Q: What chemical problem does this site pose for a binder?

A: The target is a pentapeptide repeat-containing protein from Gemmataceae, possibly just one domain of it. The site is largely helical, with hydrophobic side chains lying among lysine, arginine and glutamate. A binder has to cover the greasy surface while accommodating the charges around it. The effects discussed here, like the structures, are computed estimates that experiments would have to confirm.

Q: These are the starting sequences.

Target: MEPQNPRLDWRGTDLRGVNLQGVNLESADLRGADLRGVNMSRVNLRYADLRGASIQQANFQNANLYGAKMQGVEAQMTDFRGTDLRQANLAGAYLDGAMMSGPDIAKLLFQEAVRGNEVKEPSAPEYTKAREIER

Binder, an 89-residue minibinder: LLNFSKYDFENLTDDDLEEMADQFVDFLDSIEEAKKEGSSSFASSSTKDEDDEARDSFKDLIKKAKKVDKKRAKALKKVYKEFERFLNE

Modelled complex:
């Protein structure tokens, strides 16, 4: 392993009003960051640390969150449609009203179960309901 | 259809996990599409056979996980309960 670039450290940073669309934030440390309402579409957050971050109402459409640490993230009303959430750890995350396709929810739950992890679900984690809520 | 028999549970790769998850999701989608199309709700014995095969495959997966790690088996049992409820709707 030869990472030449230090991890970006934005812990606790207020990033509201910053346009992060399409930005490469791989492995960034965003623990406790305030990203409420931020446009994060197409962002690369592979292996990033988002534990305890505030991402309510943020737009993560088509973002890459593969392997991200998202424990305890406040993601109410967050848009995750098209987001790659494989291997992400969402334990204890708050997902009330989050937009996720039913297949994405089912895929996440199945993969984490095979790994022995538990994910705290939205108040009504129904694949059928999420799938029926289409525009 | 669900078929998890080919995977080595002690040496699962990220690709294996993706394939397994895709199989599960594709199966759920096929059941949901059948329900939406209003296809005859009396699902023939072939539909019942497919549900039974899926149940057996999932139980087999739980059995394999139990031999490796009790946490995985416990987590998969929770997913199975939701799956069973979905099938019985």
């Amino acid at each position: 392993m030869e990472p030449q670039n230090p991890r970006l450290d934005w812990r606790g940073t207020d990033l509201r009003g910053v346009n992060l669309q399409g930005v490469n934030l791989e492995s960034a440390d965003l623990r406790g960051a305030d990203l409420r309402g931020v446009n994060m579409s197409r962002v690369n957050l592979r292996y990033a640390d988002l534990r305890g971050a505030s991402i309510q109402q943020a737009n993560f459409q088509n973002a890459n969150l593969y392997g991200a640490k998202m424990q305890g993230v406040e993601a109410q009303m967050t848009d995750f449609r098209g987001t790659d959430l494989r291997q992400a750890n969402l334990a204890g995350a708050y997902l009330d009203g989050a937009m996720m396709s039913g297949p994405d929810i089912a895929k996440l739950l199945f993969q984490e179960a095979v790994r022995g992890n538990e994910v705290k679900e939205p108040s009504a984690p129904e694949y059928t309901k999420a799938r029926e809520i289409e525009r | 259809l669900l078929n998890f028999s080919k995977y080595d549970f002690e040496n699962l790769t990220d690709d294996d996990l993706e394939e397994m998850a895709d199989q599960f999701v594709d199966f759920l989608d096929s059941i949901e599409e059948a329900k939406k199309e209003g296809s005859s709700s009396f699902a023939s014995s072939s539909t019942k056979d497919e549900d039974d095969e899926a149940r057996d495959s999932f139980k087999d997966l739980i059995k394999k996980a139990k031999k490796v790690d009790k946490k995985r088996a416990k987590a998969l049992k929770k997913v199975y309960k939701e799956f069973e409820r979905f099938l019985n709707e």

How do they meet?

A: The binder's F4, M20, F24, F58 and L61 gather around the target's F110. Binder helix 1 runs past the target's K107 and Q111, while helix 3 lies against its L109, A113 and V114. Substitutions are always in the binder, and residues numbered above 100 always belong to the target. Each trial is compared with the reference, the best design so far.

Q: The first trial is K36H, in helix 1. What happens?

A: The modelled interface is essentially unchanged. Neither lysine nor histidine holds a steady contact with the target, which probably explains the indifference. A salt bridge from the binder's K78 to E118 disappears without evident cost. The starting design stays the reference.

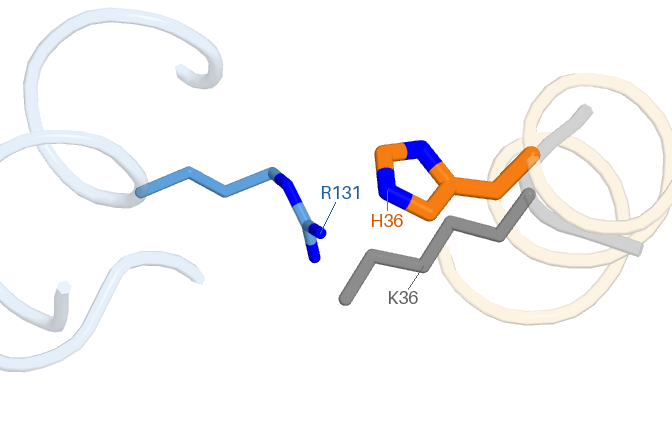
K36H near the target's R131, with the old side chain gray, the new one orange and target residues blue. Dashes in these pictures mark polar contacts in a single prediction; the text goes by what most predictions agree on, which may be fewer bonds.

Q: What about V25L, also in helix 1?

A: It is computed to be unfavorable. Valine rests against P103 and K107, whereas the leucine variant has no reliably predicted binding arrangement. Leucine's different shape may suit this spot poorly, but there are no new contacts to check that against.

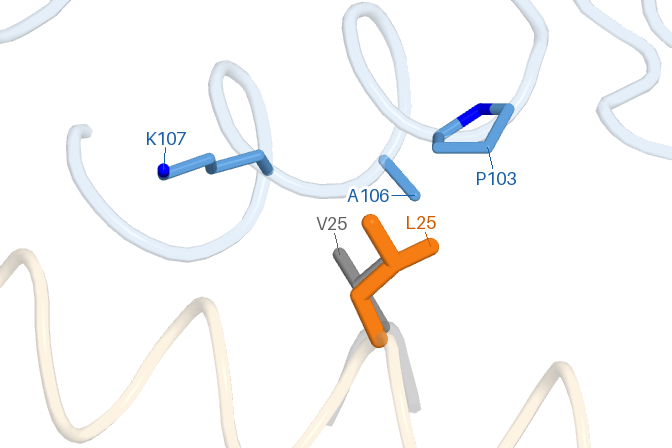
V25L overlaid on the reference pose, with the target's P103, A106 and K107.

Q: And R72T, in helix 3?

A: The modelled interface deteriorates. Arginine stretches along V114, R115 and G116, where the target's helix ends. Threonine presumably lacks that reach, although the variant's placement is too uncertain to show it.

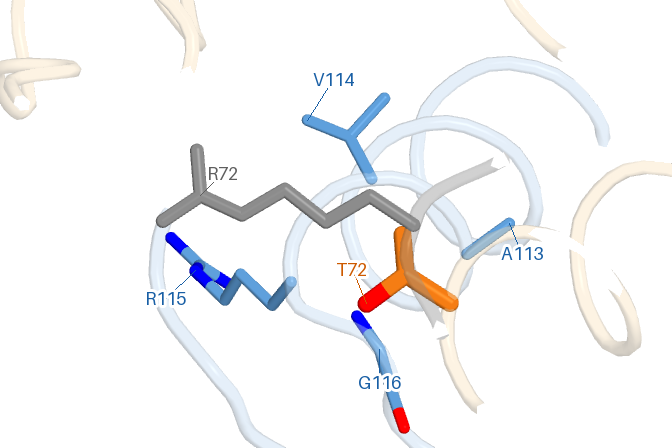
R72T beside the target's A113, V114, R115 and G116.

Q: How does V25S+L28E+E32P fare?

A: The combination is computed to be unfavorable, and no dependable pose emerges. In the reference, V25 meets P103 and K107, L28 grazes A106 and Y127, and E32 lies against R131. Two hydrophobic side chains become polar and a proline enters helix 1, so lost packing or a disturbed helix could be responsible.

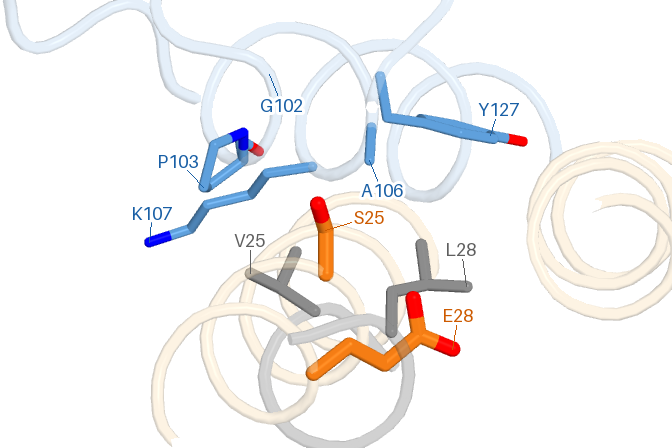
V25S and L28E overlaid on the reference pose, near the target's P103, A106, K107 and Y127.

Q: What does F9A do, in the loop before helix 1?

A: The modelled interface deteriorates. The phenylalanine ring covers part of V114, and with only a methyl group in its place, the binder is no longer positioned with any certainty. The ring may support the binder's own fold as well as that contact.

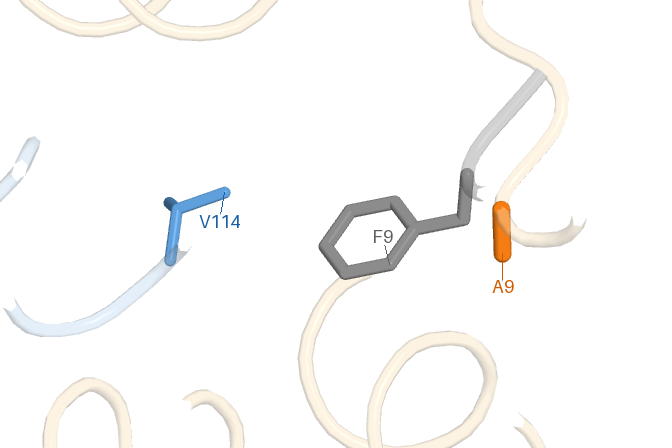
F9A overlaid on the reference pose, next to the target's V114.

Q: And A21W, in the middle of helix 1?

A: That is computed to be unfavorable. Alanine sits against K107 and Q111, where the two helices approach closely. The tryptophan variant yields no trustworthy arrangement, plausibly because the indole has too little room.

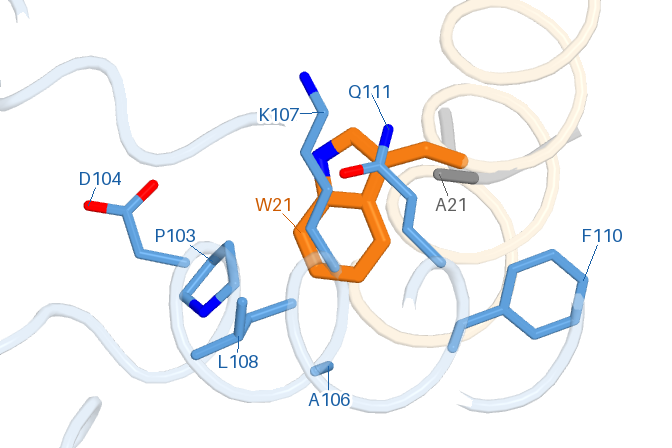
A21W overlaid on the reference pose, among the target's K107, F110, Q111 and their neighbors.

Q: What comes of V79A, in helix 3?

A: The modelled interface improves, and this becomes the reference. Valine contacts L109, but the smaller alanine contacts both L109 and F110, and the binder shifts. K107 gives up its contact with the binder's A21 and its salt bridge with E18, which also loses a hydrogen bond to Q111. Instead, K107 lies against the binder's F24 and L28 and pairs with D29. Trimming the side chain seems to let the helices settle into a better fit.

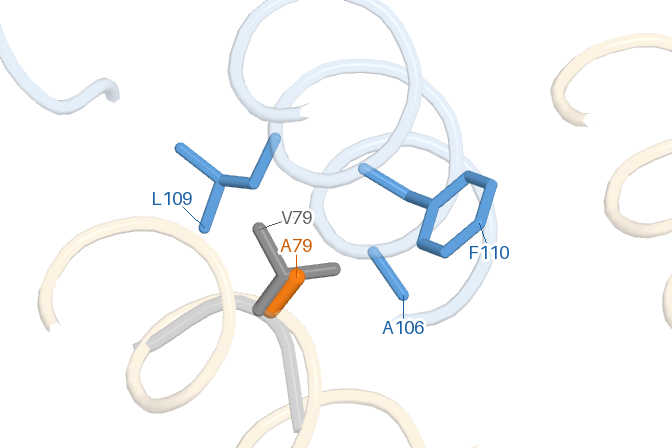
V79A with the target's A106, L109 and F110, the old binder overlaid on the new pose.

Q: Farther along helix 3, what about F86V?

A: The substitution is computed to be about neutral, so the reference stays. Valine touches P103 just as phenylalanine does, suggesting that this contact needs no ring. The binder's R72 gains contact with G116, while its E32 loses both a salt bridge to K107 and an awkward closeness to the like-charged D104.

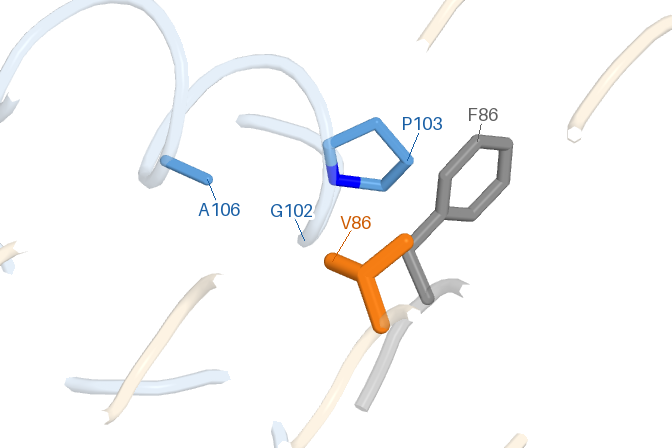
F86V alongside the target's G102, P103 and A106.

Q: How about F24V, in helix 1?

A: Here the modelled interface deteriorates. Phenylalanine spans A106, K107 and F110, while valine reaches only F110. The broad ring apparently fills space over the target's small alanine that a short, branched side chain leaves empty.

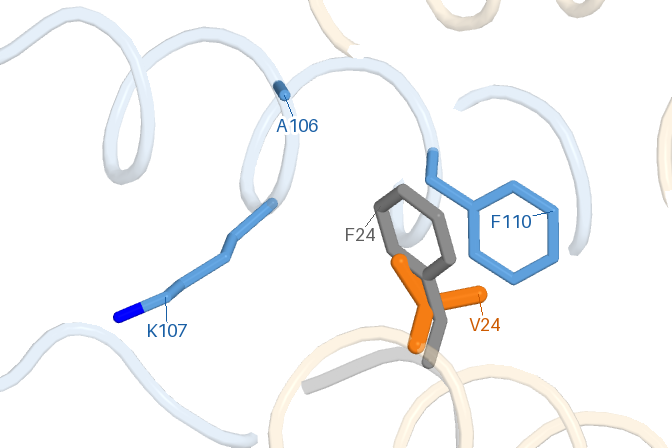
F24V facing the target's A106, K107 and F110.

Q: What is the effect of A79T?

A: It is computed to be unfavorable. Threonine keeps the L109 and F110 contacts and adds a hydrogen bond to the backbone of L109. Elsewhere, the binder's E18 meets the target's Y66 and its D22 pairs with the target's R86, while E32 parts from K107 and D104. Threonine is branched like the original valine, so its bulk may cost more here than a hydrogen bond repays.

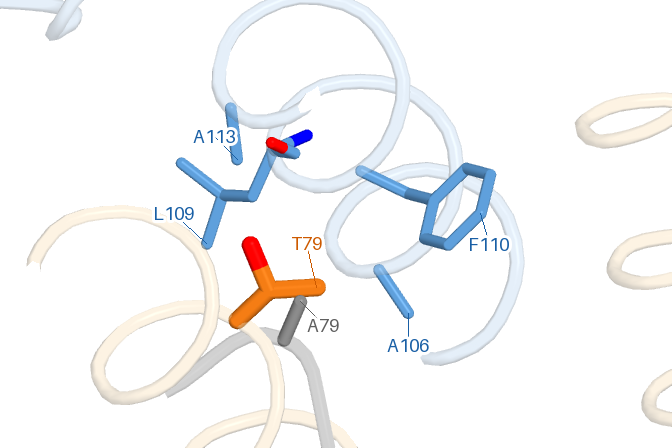
A79T with the target's A106, L109, F110 and A113.

Q: And V25N+E82Y+F83M, across helices 1 and 3?

A: With these, the modelled interface improves, and all three enter the reference. Tyrosine keeps glutamate's contacts with I105 and A106 and extends to L109 and E121. An aromatic ring plausibly suits that hydrophobic patch better than a carboxylate does. N25 meets the target's R86 and K107 as valine did, and M83 only brushes A106, like the phenylalanine before it. The binder's R72 gains G116, and E32 withdraws from P103, D104 and K107. Y82 is the likeliest contributor, but its effect is not isolated.

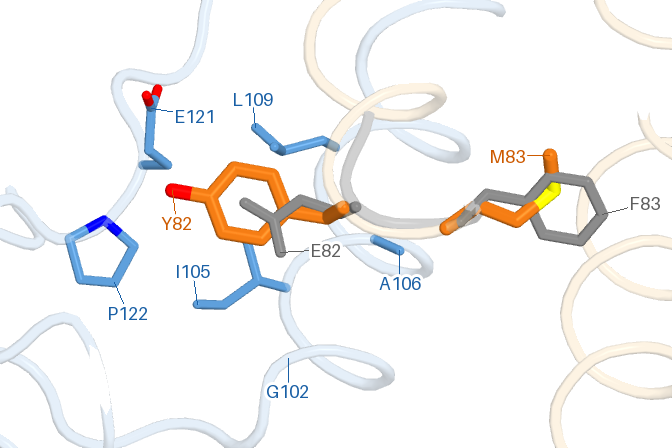
E82Y and F83M near the target's I105, A106, L109 and E121.

Q: What follows from E18H+M20S+Y82L?

A: The modelled interface deteriorates sharply. H18 keeps the contact with the target's Q87 and adds a hydrogen bond to it. However, S20 touches only F110, where methionine also reached V114, and L82 retains I105 and A106 but loses L109 and E121. Thinner hydrophobic coverage in two places probably outweighs the polar gain, though the shares cannot be separated.

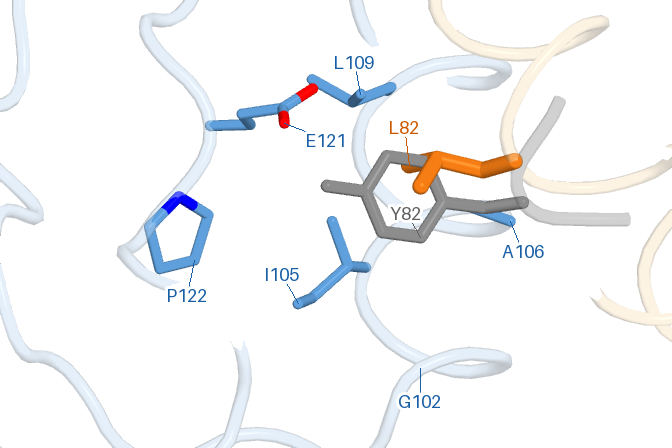
Y82L beside the target's I105, A106, L109 and E121.

Q: What about F24I on its own?

A: It is computed to be unfavorable. Like valine, isoleucine holds F110 but misses A106 and K107. The binder's F4, M20 and L61 also lose F110, and new contacts from L28 to A106, E32 to P103 and M83 to F110 do not compensate. The ring at 24 may help organize the whole cluster around F110.

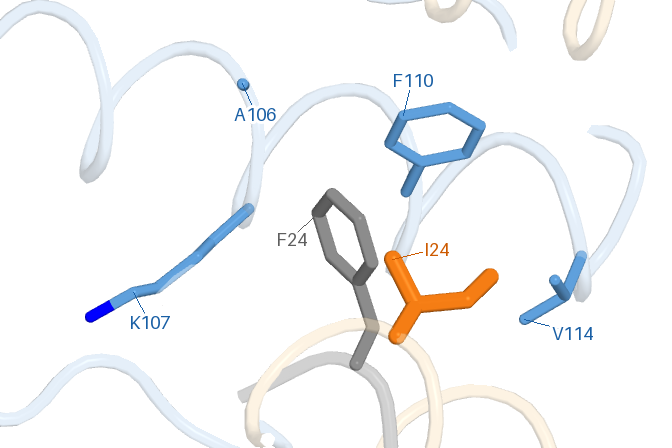
F24I with the target's A106, K107, F110 and V114.

Q: How does F24V+N25Y+Y82I turn out?

A: This set is computed to be strongly unfavorable. V24 keeps A106 and F110 but loses K107. Y25 lies on P103, D104 and K107, leaving the target's R86, and I82 keeps L109 and E121 but loses I105 and A106. The pose shifts: the binder's A21 and D22 engage K107 in place of L28 and D29, and F9 replaces M20 on V114. F24V is unfavorable alone in an earlier reference, so it probably contributes, but the other two may add to the damage.

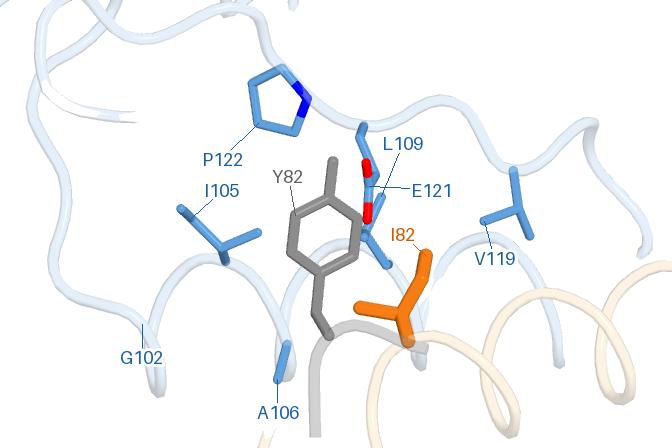
Y82I near the target's I105, A106, L109 and E121.

Q: And D29E+A75V+Y82R?

A: The modelled interface deteriorates. E29 preserves the salt bridge to K107, and V75 adds L109 to its A113 contact. R82 keeps I105 and A106 and pairs with E121, but loses L109. Meanwhile the binder's K78 loses its own bridge to E121, so that charge merely changes partners. R72 also loses a hydrogen bond to the V114 backbone, and E32 returns to P103, D104 and K107. The missing ring or the added bulk at 75 could each matter.

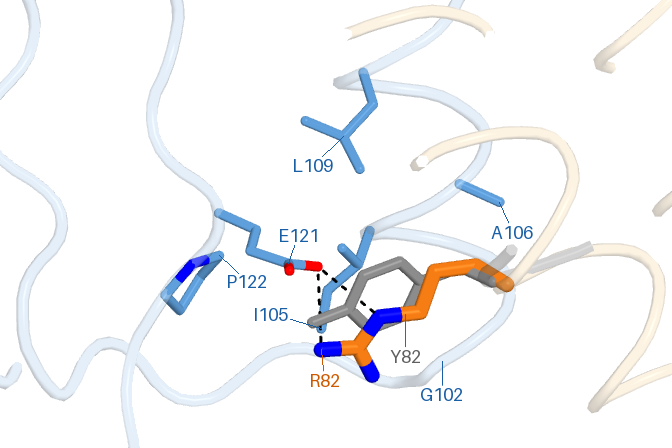
Y82R with the target's I105, A106, L109 and E121.

Q: What do F4W+N25Q+Y82K do together?

A: They are computed to be unfavorable. W4 sits on F110 as phenylalanine does, and Q25 keeps the target's R86 and K107 while adding a hydrogen bond to Q111. K82 touches I105 and A106 but neither L109 nor E121. That is the visible loss, and it fits a preference for tyrosine without proving one.

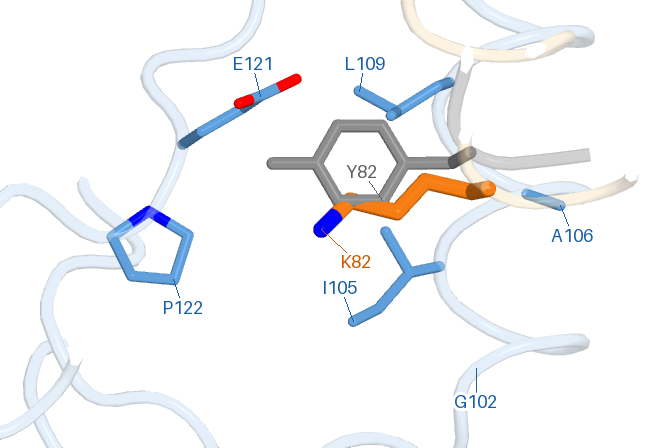
Y82K by the target's I105, A106, L109 and E121.

Q: What happens with L17F+A75G+R85D?

A: The modelled interface improves, and the reference takes on all three. F17, in helix 1, meets V114 and R115 as leucine did. In helix 3, G75 only skims L109 and A113, where alanine sat against A113, and position 85 has no steady contact before or after. The binder's K71 gains E118, and its D22 loses a hydrogen bond to the target's Q87. These contacts do not clearly explain the gain.

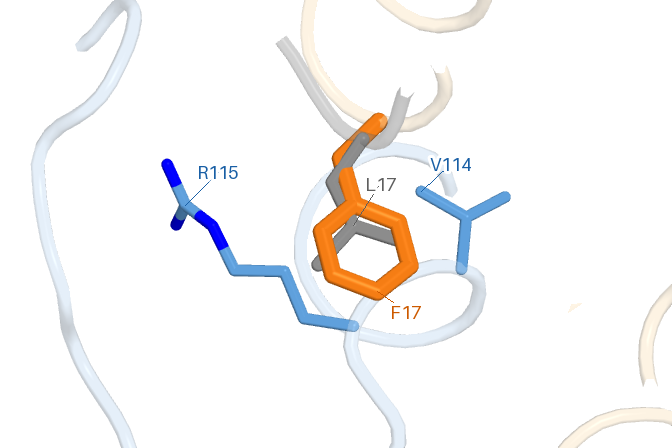
L17F against the target's V114 and R115.

Q: What about A79F?

A: It is computed to be highly unfavorable. Phenylalanine has the same partners as alanine, L109 and F110, while the binder's F86 gains G102 and its K71 loses E118. Those changes alone say little, but given the valine and threonine results, the ring probably crowds a tight junction between the helices.

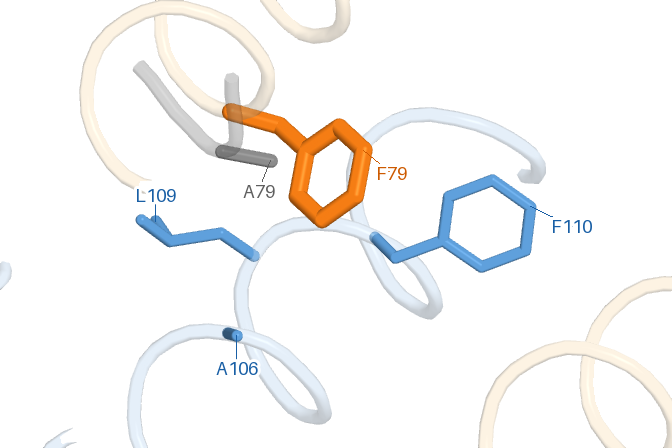
A79F facing the target's A106, L109 and F110.

Q: And D22S+R72Q+A79G?

A: The modelled interface deteriorates. S22 loses aspartate's faint contact with the target's Q87. Q72 keeps G116 and adds hydrogen bonds to the backbone of A113 and V114. G79 barely reaches A106 and L109, giving up alanine's packing on L109 and F110. Glycine may be too small here, or may loosen the helix, though the other substitutions could share the responsibility.

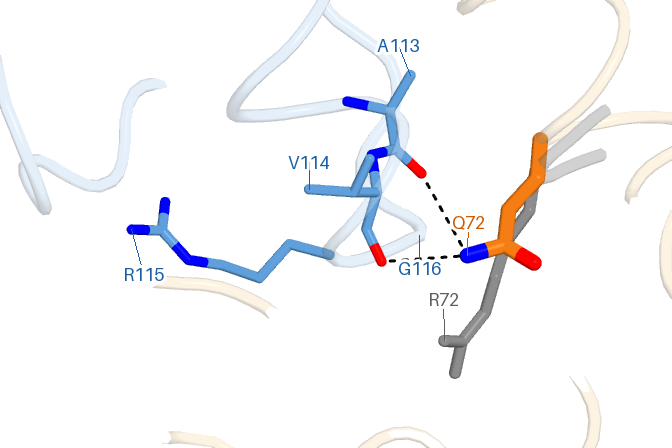
R72Q beside the target's A113, V114, R115 and G116.

Q: Which design is best overall?

A: The one carrying L17F+V25N+A75G+V79A+E82Y+F83M+R85D. Its modelled interface is greatly improved over the start and is predicted with confidence.

Final binder: LLNFSKYDFENLTDDDFEEMADQFNDFLDSIEEAKKEGSSSFASSSTKDEDDEARDSFKDLIKKAKKVDKKRAKGLKKAYKYMEDFLNE

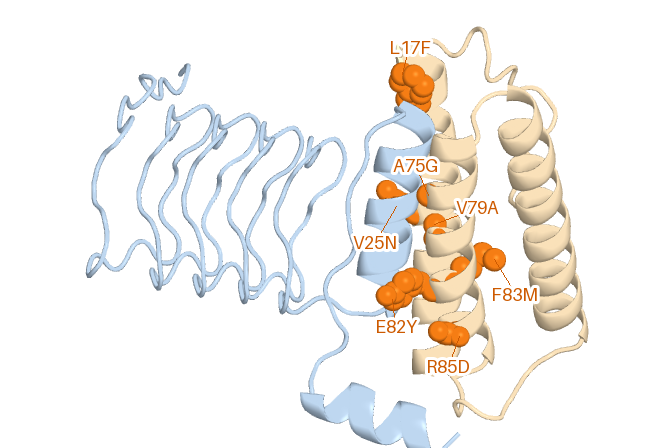
The final complex, with the target pale blue, the binder pale orange and side chains that differ from the start as orange spheres.

Q: What does this target want from a binder?

A: The predictions favor a hydrophobic enclosure for the target's F110, supplied by the binder's F4, M20, F24, F58, L61, L76 and A79. The clearest preferences are a broad ring at 24, where valine and isoleucine fall short, and alanine at 79, where valine, threonine and especially phenylalanine do worse.

They also favor tyrosine at 82, spanning I105, A106, L109 and E121, although every comparison there includes other substitutions. Binder position 17 covers V114 and R115 with a large hydrophobic side chain. Around the edge, the binder's D29 pairs with K107, K71 with E118 and K78 with E121, while positions 36 and 86 tolerate the replacements tried.

Results on the starting design argue against tryptophan at 21, leucine at 25, alanine at 9 and threonine at 72. Above all, the predictions discourage crowding the closely approaching helices or giving up hydrophobic coverage for an extra hydrogen bond or salt bridge.